# Shaping a minibinder against a Clp protease subunit

How does a small protein hold a surface that is part exposed backbone, part grease and part charge? Backbone needs hydrogen-bond partners, nonpolar side chains need cover, and charges need water or a countercharge. This site on the ATP-dependent Clp protease proteolytic subunit from Bacillota presents all three. Every structure and binding effect here is computed, not measured.

Target: MTVPTTRTATAAGYMTSDCLSEEFSRRRIYITEEITDSMAAGICCQINHLASLTNDDITLWIMSPGGSVSAGSAILDTMNSCGCEFRTIVMGTAASMAAVIASSGTKGKRYIGSNSGMMIHQALGGFSGQTADILRTAQYIEKVNNRLYGILAANTGMSMEKIATDCDRDYHLNADEAIEYGLVDQIFNSFEE

Starting binder: MRARPRRFSLEVLEDILEEVDQYFVDNGLSSSRLYDLKIVFEDGIVYVYTEDDLENPILIIEY

Folding the sequences together gives this model.
Amino acid sequence: MTVPTTRTATAAGYMTSDCLSEEFSRRRIYITEEITDSMAAGICCQINHLASLTNDDITLWIMSPGGSVSAGSAILDTMNSCGCEFRTIVMGTAASMAAVIASSGTKGKRYIGSNSGMMIHQALGGFSGQTADILRTAQYIEKVNNRLYGILAANTGMSMEKIATDCDRDYHLNADEAIEYGLVDQIFNSFEE
Amino acid sequence: MRARPRRFSLEVLEDILEEVDQYFVDNGLSSSRLYDLKIVFEDGIVYVYTEDDLENPILIIEY
């Protein structure tokens, strides 16, 4: 992501930074691309750094189509172990693993833009190979889905069965629907709140 | 009576593989277990391909 740089006068002269660095100094981390191993490692590094400084809230700004379940799981595990609470803010769309991350913010601190949406679905791709390989892969994917449904159920208060049924296909929610479903808590108005 | 919407499960996949096996039998082909298959799930529809023709599915199944 390319962002503008800034030049700020200080007592010692000028300091040059960019918009992402300025947001990071305010404990705001941007999840704004497909979730890959390298992206997740960067997010986890940022979380760990901020958590090492204070236990104040960390804000995750989320606009992402999702991606790798294992990469997203690394972000979730880091969030759970770092000792900070998380404010999550969905802007545009948080889909798939990004919806799981957004809904995993601290209860009462999960936000969505009024024109934004979320999407949840099962982890399902295609299968290829011989029958024995396909069945082995399918058994693994079933375990992955059950784990992700458990996370969503805990985040929303919905039953595992309802989550699994809704995630059978792409399940799109606008801002008000995402709040009603329990994926987020409220409409985001401004950082002053 | 109303059929429940199906979702992916091992049972669904096993049913699909049985249909693939029946397709091979019906067409006088070798065992389906000897072929490299590609199975694509798309909104309640399953497309089954063999490696020989990845553009034309041998089966289209509602699941």
């Amino acid at each position: 992501m390319t962002v503008p740089t800034t030049r700020t006068a200080t007592a010692a002269g000028y300091m040059t930074s960019d918009c992402l660095s300025e947001e990071f100094s305010r404990r705001r981390i941007y999840i704004t691309e497909e979730i890959t191993d390298s992206m997740a490692a960067g997010i986890c590094c940022q979380i760990n750094h901020l958590a090492s400084l204070t236990n104040d809230d960390i804000t995750l700004w989320i606009m992402s189509p999702g991606g790798s379940v294992s990469a997203g799981s690394a972000i979730l595990d880091t969030m759970n172990s770092c000792g900070c609470e998380f404010r999550t803010i969905v802007m545009g769309t948080a889909a798939s693993m990004a919806a799981v991350i957004a809904s995993s913010g601290t209860k009462g601190k999960r936000y969505i833009g009024s024109n934004s949406g979320m999407m949840i679905h099962q982890a399902l791709g295609g299968f290829s190979g011989q029958t024995a390989d396909i069945l082995r892969t399918a058994q693994y994917i079933e375990k992955v889905n059950n784990r992700l449904y458990g996370i969503l159920a805990a985040n929303t208060g919905m039953s595992m069965e309802k989550i699994a049924t809704d995630c059978d296909r792409d399940y799109h929610l606008n801002a008000d629907e995402a709040i009603e479903y329990g994926l987020v808590d409220q409409i985001f108005n401004s950082f002053e709140e | 009576m109303r059929a429940r919407p199906r979702r992916f499960s091992l049972e669904v996949l096993e049913d699909i593989l049985e249909e693939v096996d029946q397709y091979f039998v019906d067409n006088g082909l070798s065992s389906s277990r000897l072929y490299d298959l590609k199975i694509v799930f798309e909104d309640g529809i399953v497309y089954v391909y063999t490696e020989d023709d990845l553009e034309n599915p041998i089966l289209i199944i509602e699941y």

Edits are always to the 63-residue binder, and residues numbered above 100 belong to the target. Each mutant is built on the best design so far, the parent.

## L17Q/I39K

Helix residue L17 rests on target L135, while strand residue I39 pairs its backbone with F127 and touches I134. How does L17Q/I39K change affinity?

Prediction: It probably lowers it sharply. No reliable pose emerges. Polar groups on nonpolar partners are a plausible cause, though either edit could be responsible.

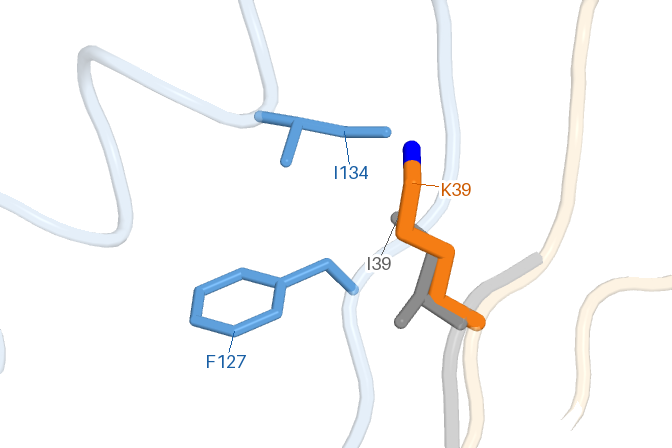
I39K overlaid on the parent's pose near F127 and I134, with old side chains gray, new ones orange and target residues blue. Throughout, dashed lines are the polar contacts of just the one model drawn; the text goes by what most predictions agree on, which may be fewer bonds.

## Y35N/D36Q

Both loop residues graze target G129 and Q130. Should we expect Y35N/D36Q to leave binding intact, or change it?

Prediction: Leave it about intact. Q36 settles against G129 and N35 stays peripheral, suggesting a tolerant loop. The parent stays.

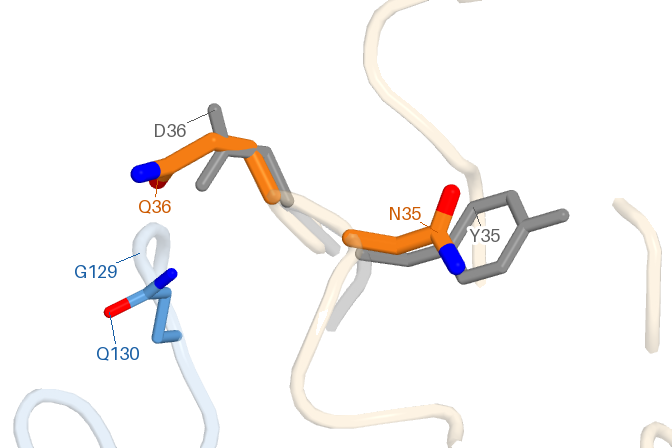
Y35N and D36Q beside target G129 and Q130.

## L17A/Y35N

L17 covers target L135, and Y35 skims G129 and Q130. If the parent acquires L17A/Y35N, which way does binding move?

Prediction: Downward, most likely. The pose becomes uncertain. Y35N was tolerated alongside D36Q, so suspicion falls on alanine being too short to cover L135.

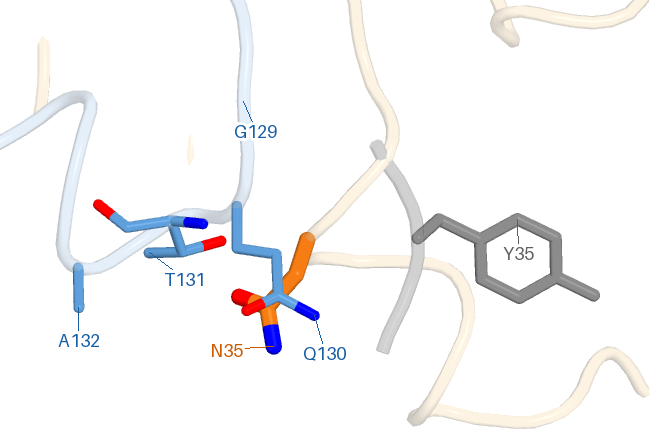
Y35N overlaid on the parent's pose near target G129, Q130, T131 and A132.

## K38R/I39L

On the strand, K38 brushes target F127 and S128, and I39 meets F127 and I134. Claim: K38R/I39L binds better than the parent. Agree or disagree?

Prediction: Agree, and it becomes the parent. R38 hydrogen-bonds to S128, and binder R7 to T165. L39 keeps the backbone bond to F127 but no longer packs on I134. The added polar contacts may help, but neither edit is isolated.

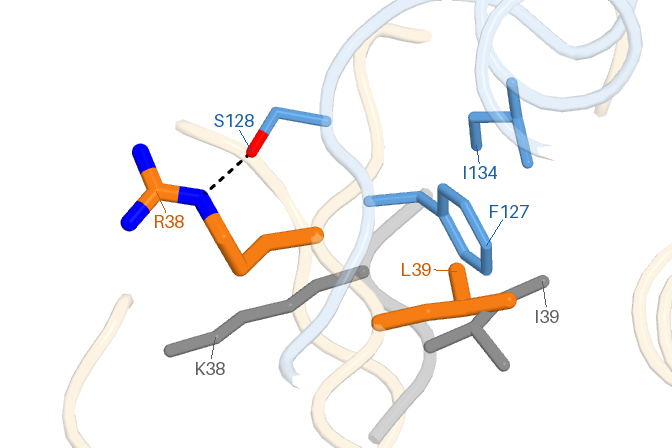
K38R and I39L with target F127, S128 and I134.

## R6W

Loop residue R6 lies lightly against target R169. What does R6W do to affinity?

Prediction: It probably lowers it. W6 makes a backbone hydrogen bond to D168, and some packing is added elsewhere, but the R7–T165 and R38–S128 bonds disappear. The bulky ring may shift the binder.

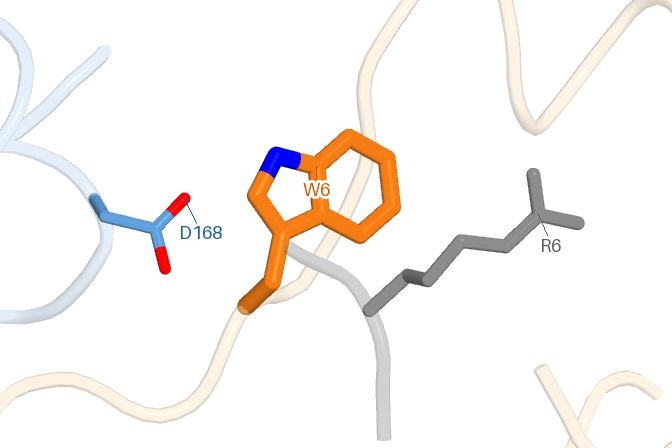
R6W near target D168, with the parent overlaid on the mutant's pose.

## R33L/R38D/F41R

Loop residue R33 grazes target Q130 and T131, and R38 bonds to S128. Strand residue F41 covers L124 and F127 and pairs with G125. Does R33L/R38D/F41R preserve binding or change it?

Prediction: Change it, for the worse. No dependable pose is found. Putting a charge where a ring covered nonpolar surface looks costly, although the other edits may contribute.

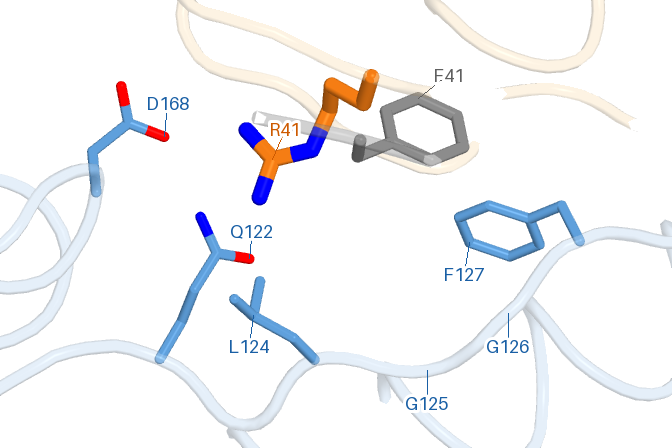
F41R near target L124, G125, G126 and F127.

## F8W/R38I/L39W

Loop residue F8 sits on target L124 and F127, R38 bonds to S128, and L39 pairs with F127. Where would F8W/R38I/L39W take binding?

Prediction: Downward, most likely. The binder has no clear placement. The tryptophans may crowd F127, and isoleucine cannot make arginine's side-chain hydrogen bond.

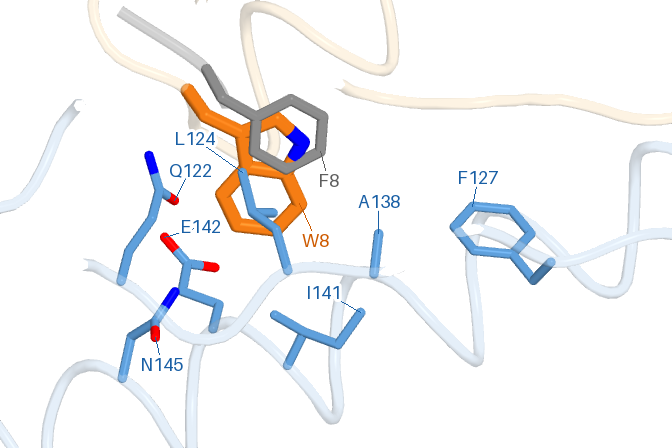
F8W near target L124, F127, A138 and I141.

## E14K/L17Y/L34Y

In the helix, E14 skims target L135 and L17 packs against it. Loop residue L34 brushes Q130. Claim: E14K/L17Y/L34Y outbinds the parent. Agree or disagree?

Prediction: Disagree; it binds worse. K14 has no lasting contact, Y34 stays marginal, and Y17 moves to T131 and I134. Binder L13 leaves F127, and the bonds to T165 and S128 vanish. Tyrosine may fit this seat less well than leucine.

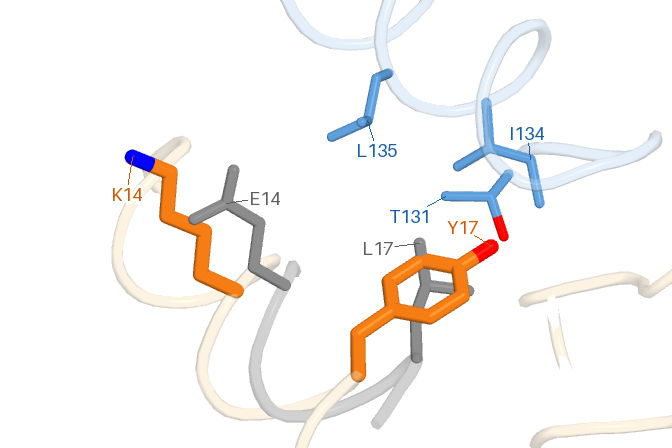
E14K and L17Y beside target T131, I134 and L135.

## L34S

L34 has only glancing contact with target Q130. How does L34S change affinity?

Prediction: It probably leaves it unchanged, so the parent stays. S34 gains a backbone hydrogen bond to Q130 while R7–T165 and R38–S128 are lost, perhaps an even trade.

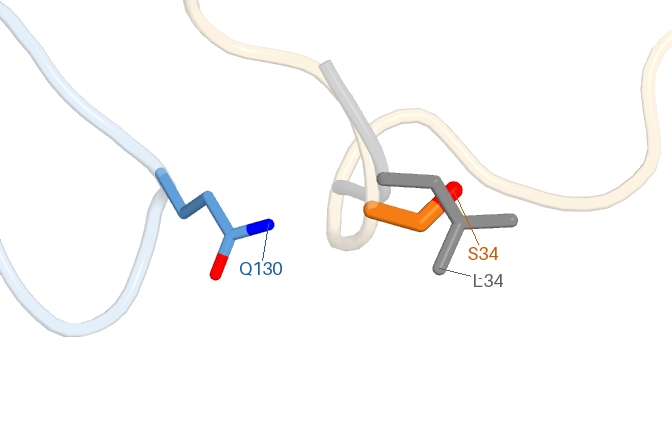
L34S beside target Q130.

## S9T/L13M

Loop residue S9 has no steady partner, while helix residue L13 touches target F127, I134 and L135. Should S9T/L13M leave binding intact, or change it?

Prediction: Change it, for the better, giving a new parent. T9 grazes E142, and M13 trades L135 for A138. Binder F8 adds A138 and I141, and R7 swaps its T165 bond for a salt bridge with E161, though L10 stops packing on E142. Flexible methionine may let the nonpolar cluster settle, but threonine could share the credit.

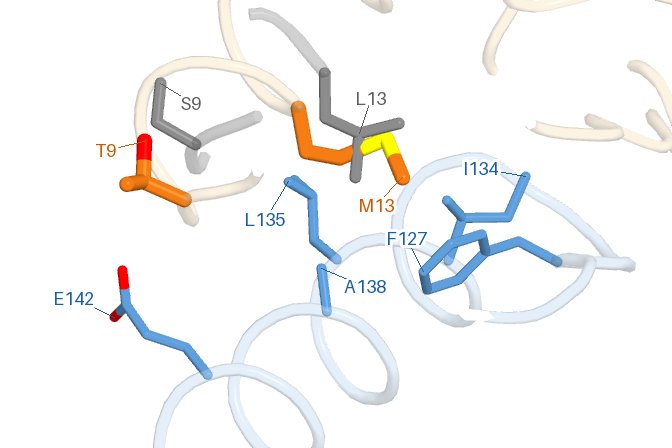
S9T and L13M with target F127, I134, L135, A138 and E142.

## T9Y/R38V

T9 skims target E142, and R38 now only brushes F127 and S128. If the parent takes T9Y/R38V, which way does binding go?

Prediction: Far downward, most likely. Y9 finds no steady partner and V38 remains marginal. The R7–E161 bridge goes, as do the P5–R169 and F8–A138 contacts, suggesting that the binder's N-terminal loop is displaced.

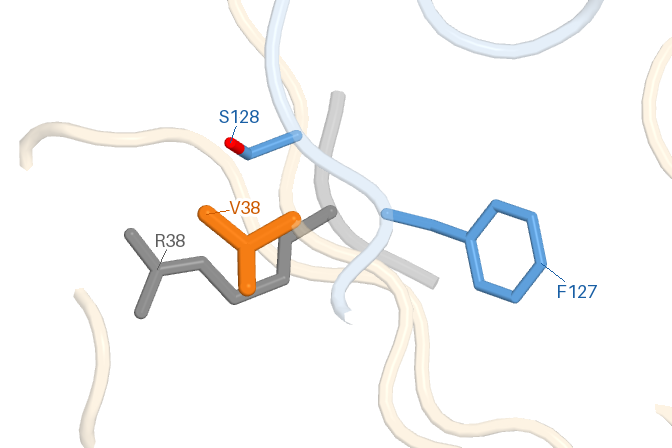
R38V beside target F127 and S128.

## A3K

A3, near the N-terminus, makes no lasting target contact. Claim: A3K is the better binder. Agree or disagree?

Prediction: Agree, and it is carried forward. K3 makes no lasting contact either, so the contacts do not explain the gain.

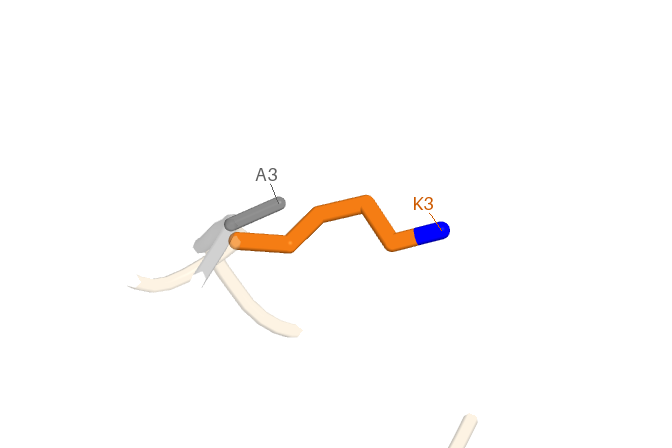
A3K, with no target residue close enough to draw.

## V40I

Strand residue V40 has no steady target partner. What does V40I do to affinity?

Prediction: Probably nothing, and the parent stays. I40 just reaches G126, apparently too lightly to matter.

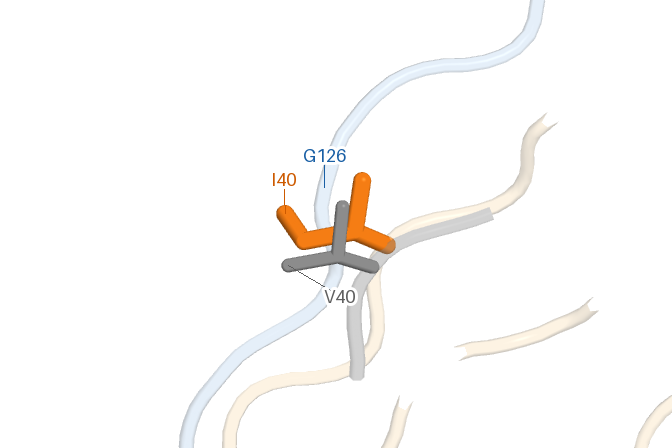
V40I beside target G126.

## V25L/R38K/V40I

Helix residue V25 and strand residue V40 lack steady target contacts, while R38 lies against S128. Does V25L/R38K/V40I preserve binding or change it?

Prediction: Change it, for the better, and all three edits are kept. L25 stays off the target, K38 grazes F127 and S128, and I40 grazes G125 and G126. These contacts explain little. V40I alone was neutral, which points to the other edits or the combination.

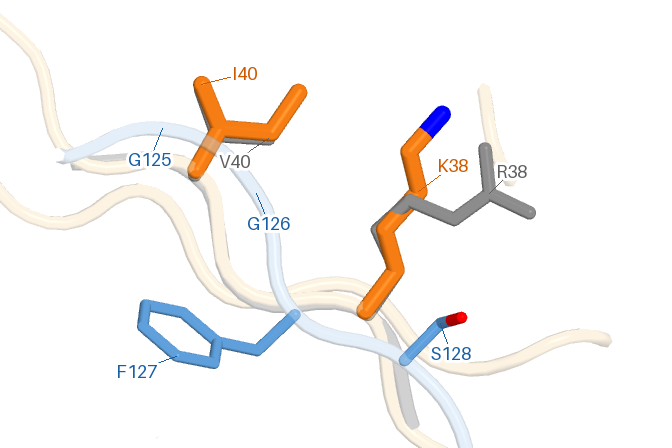
R38K and V40I along target G125, G126, F127 and S128.

## F8T/D43A

F8 nestles among target L124, F127, A138 and I141, with a backbone bond to Q122. Loop residue D43 has no steady partner. Which way would F8T/D43A move binding?

Prediction: Downward, most likely. T8 meets E142 instead, and A43 brushes R169. New contacts appear elsewhere, but binder R7 loses E161 and A164, and L10 loses A138. Threonine is probably too small and polar to replace the ring.

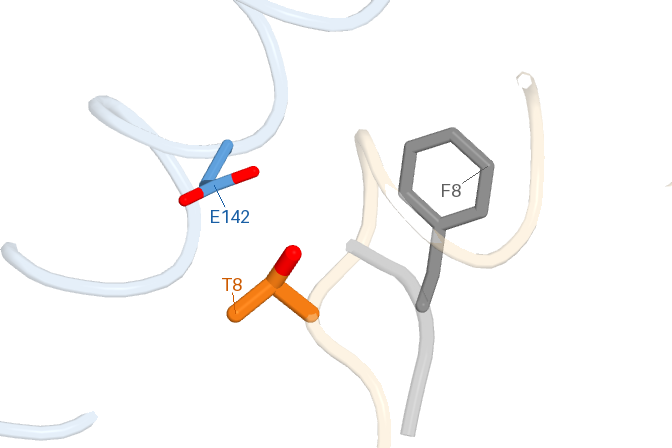
F8T near target E142, with the parent overlaid on the mutant's pose.

## F41A/G44I

F41 covers target L124 and F127 and pairs with G125, while loop residue G44 has no lasting contact. Claim: F41A/G44I improves on the parent. Agree or disagree?

Prediction: Disagree; it binds far worse. No trustworthy pose remains. Alanine would uncover nonpolar surface, and replacing glycine may also strain the loop.

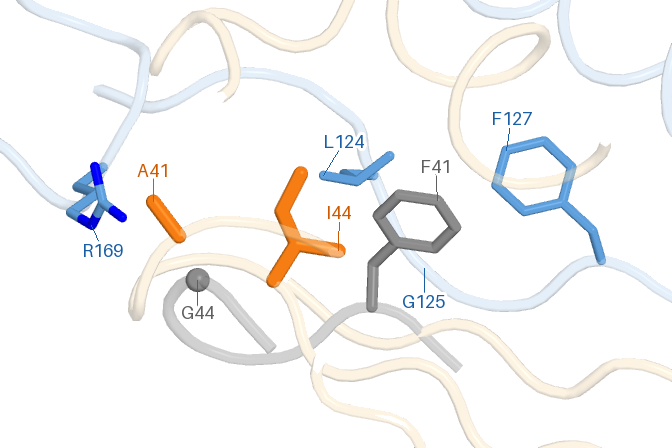
F41A and G44I overlaid on the parent's pose near target L124, G125, F127 and R169.

## R4H/S32A/D36E

Among these loop residues, R4 has no steady partner, S32 grazes target T131, and D36 skims G129 and Q130. How does R4H/S32A/D36E change affinity?

Prediction: It probably raises it, and the edits are kept. H4 and A32 add no contacts, but the longer E36 lies against G129. Binder L17 trades I134 for T131, and Y63 reaches L124. Since Q36 also reached G129 without a gain, that contact alone may not explain the result.

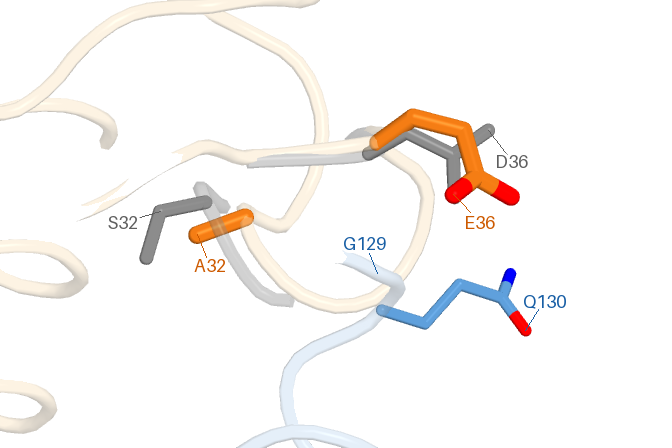
S32A and D36E near target G129 and Q130.

## What this target wants

The best design overall carries A3K/R4H/S9T/L13M/V25L/S32A/D36E/I39L/V40I, with position 38 back to lysine. It has a confidently modelled interface and is predicted to bind far better than the start.

Final binder: MRKHPRRFTLEVMEDILEEVDQYFLDNGLSSARLYELKLIFEDGIVYVYTEDDLENPILIIEY

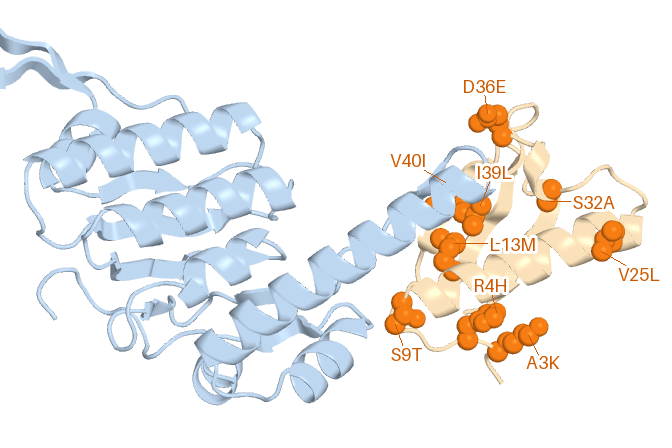
The final complex, with the target pale blue, the binder pale orange and side chains that differ from the start as orange spheres.

The predictions favor a binder strand whose positions 37, 39 and 41 pair backbone to backbone with target G129, F127 and G125. They favor phenylalanine at 8 and 41 over L124 and F127, and medium-sized nonpolar side chains at 39 and at 10, 13 and 17, the latter three facing the target helix from T131 to Q139. At the rim, they favor arginine at 7 for E161, arginine over tryptophan at 6, and long, basic lysine or arginine at 38 beside S128. Loop positions 34 to 36 appear more forgiving.

The predictions disfavor shrinking, enlarging or adding polarity to the nonpolar anchors at 8, 17, 39 and 41, and placing short or acidic side chains at 38. That evidence comes from combined edits, so each individual preference remains an inference.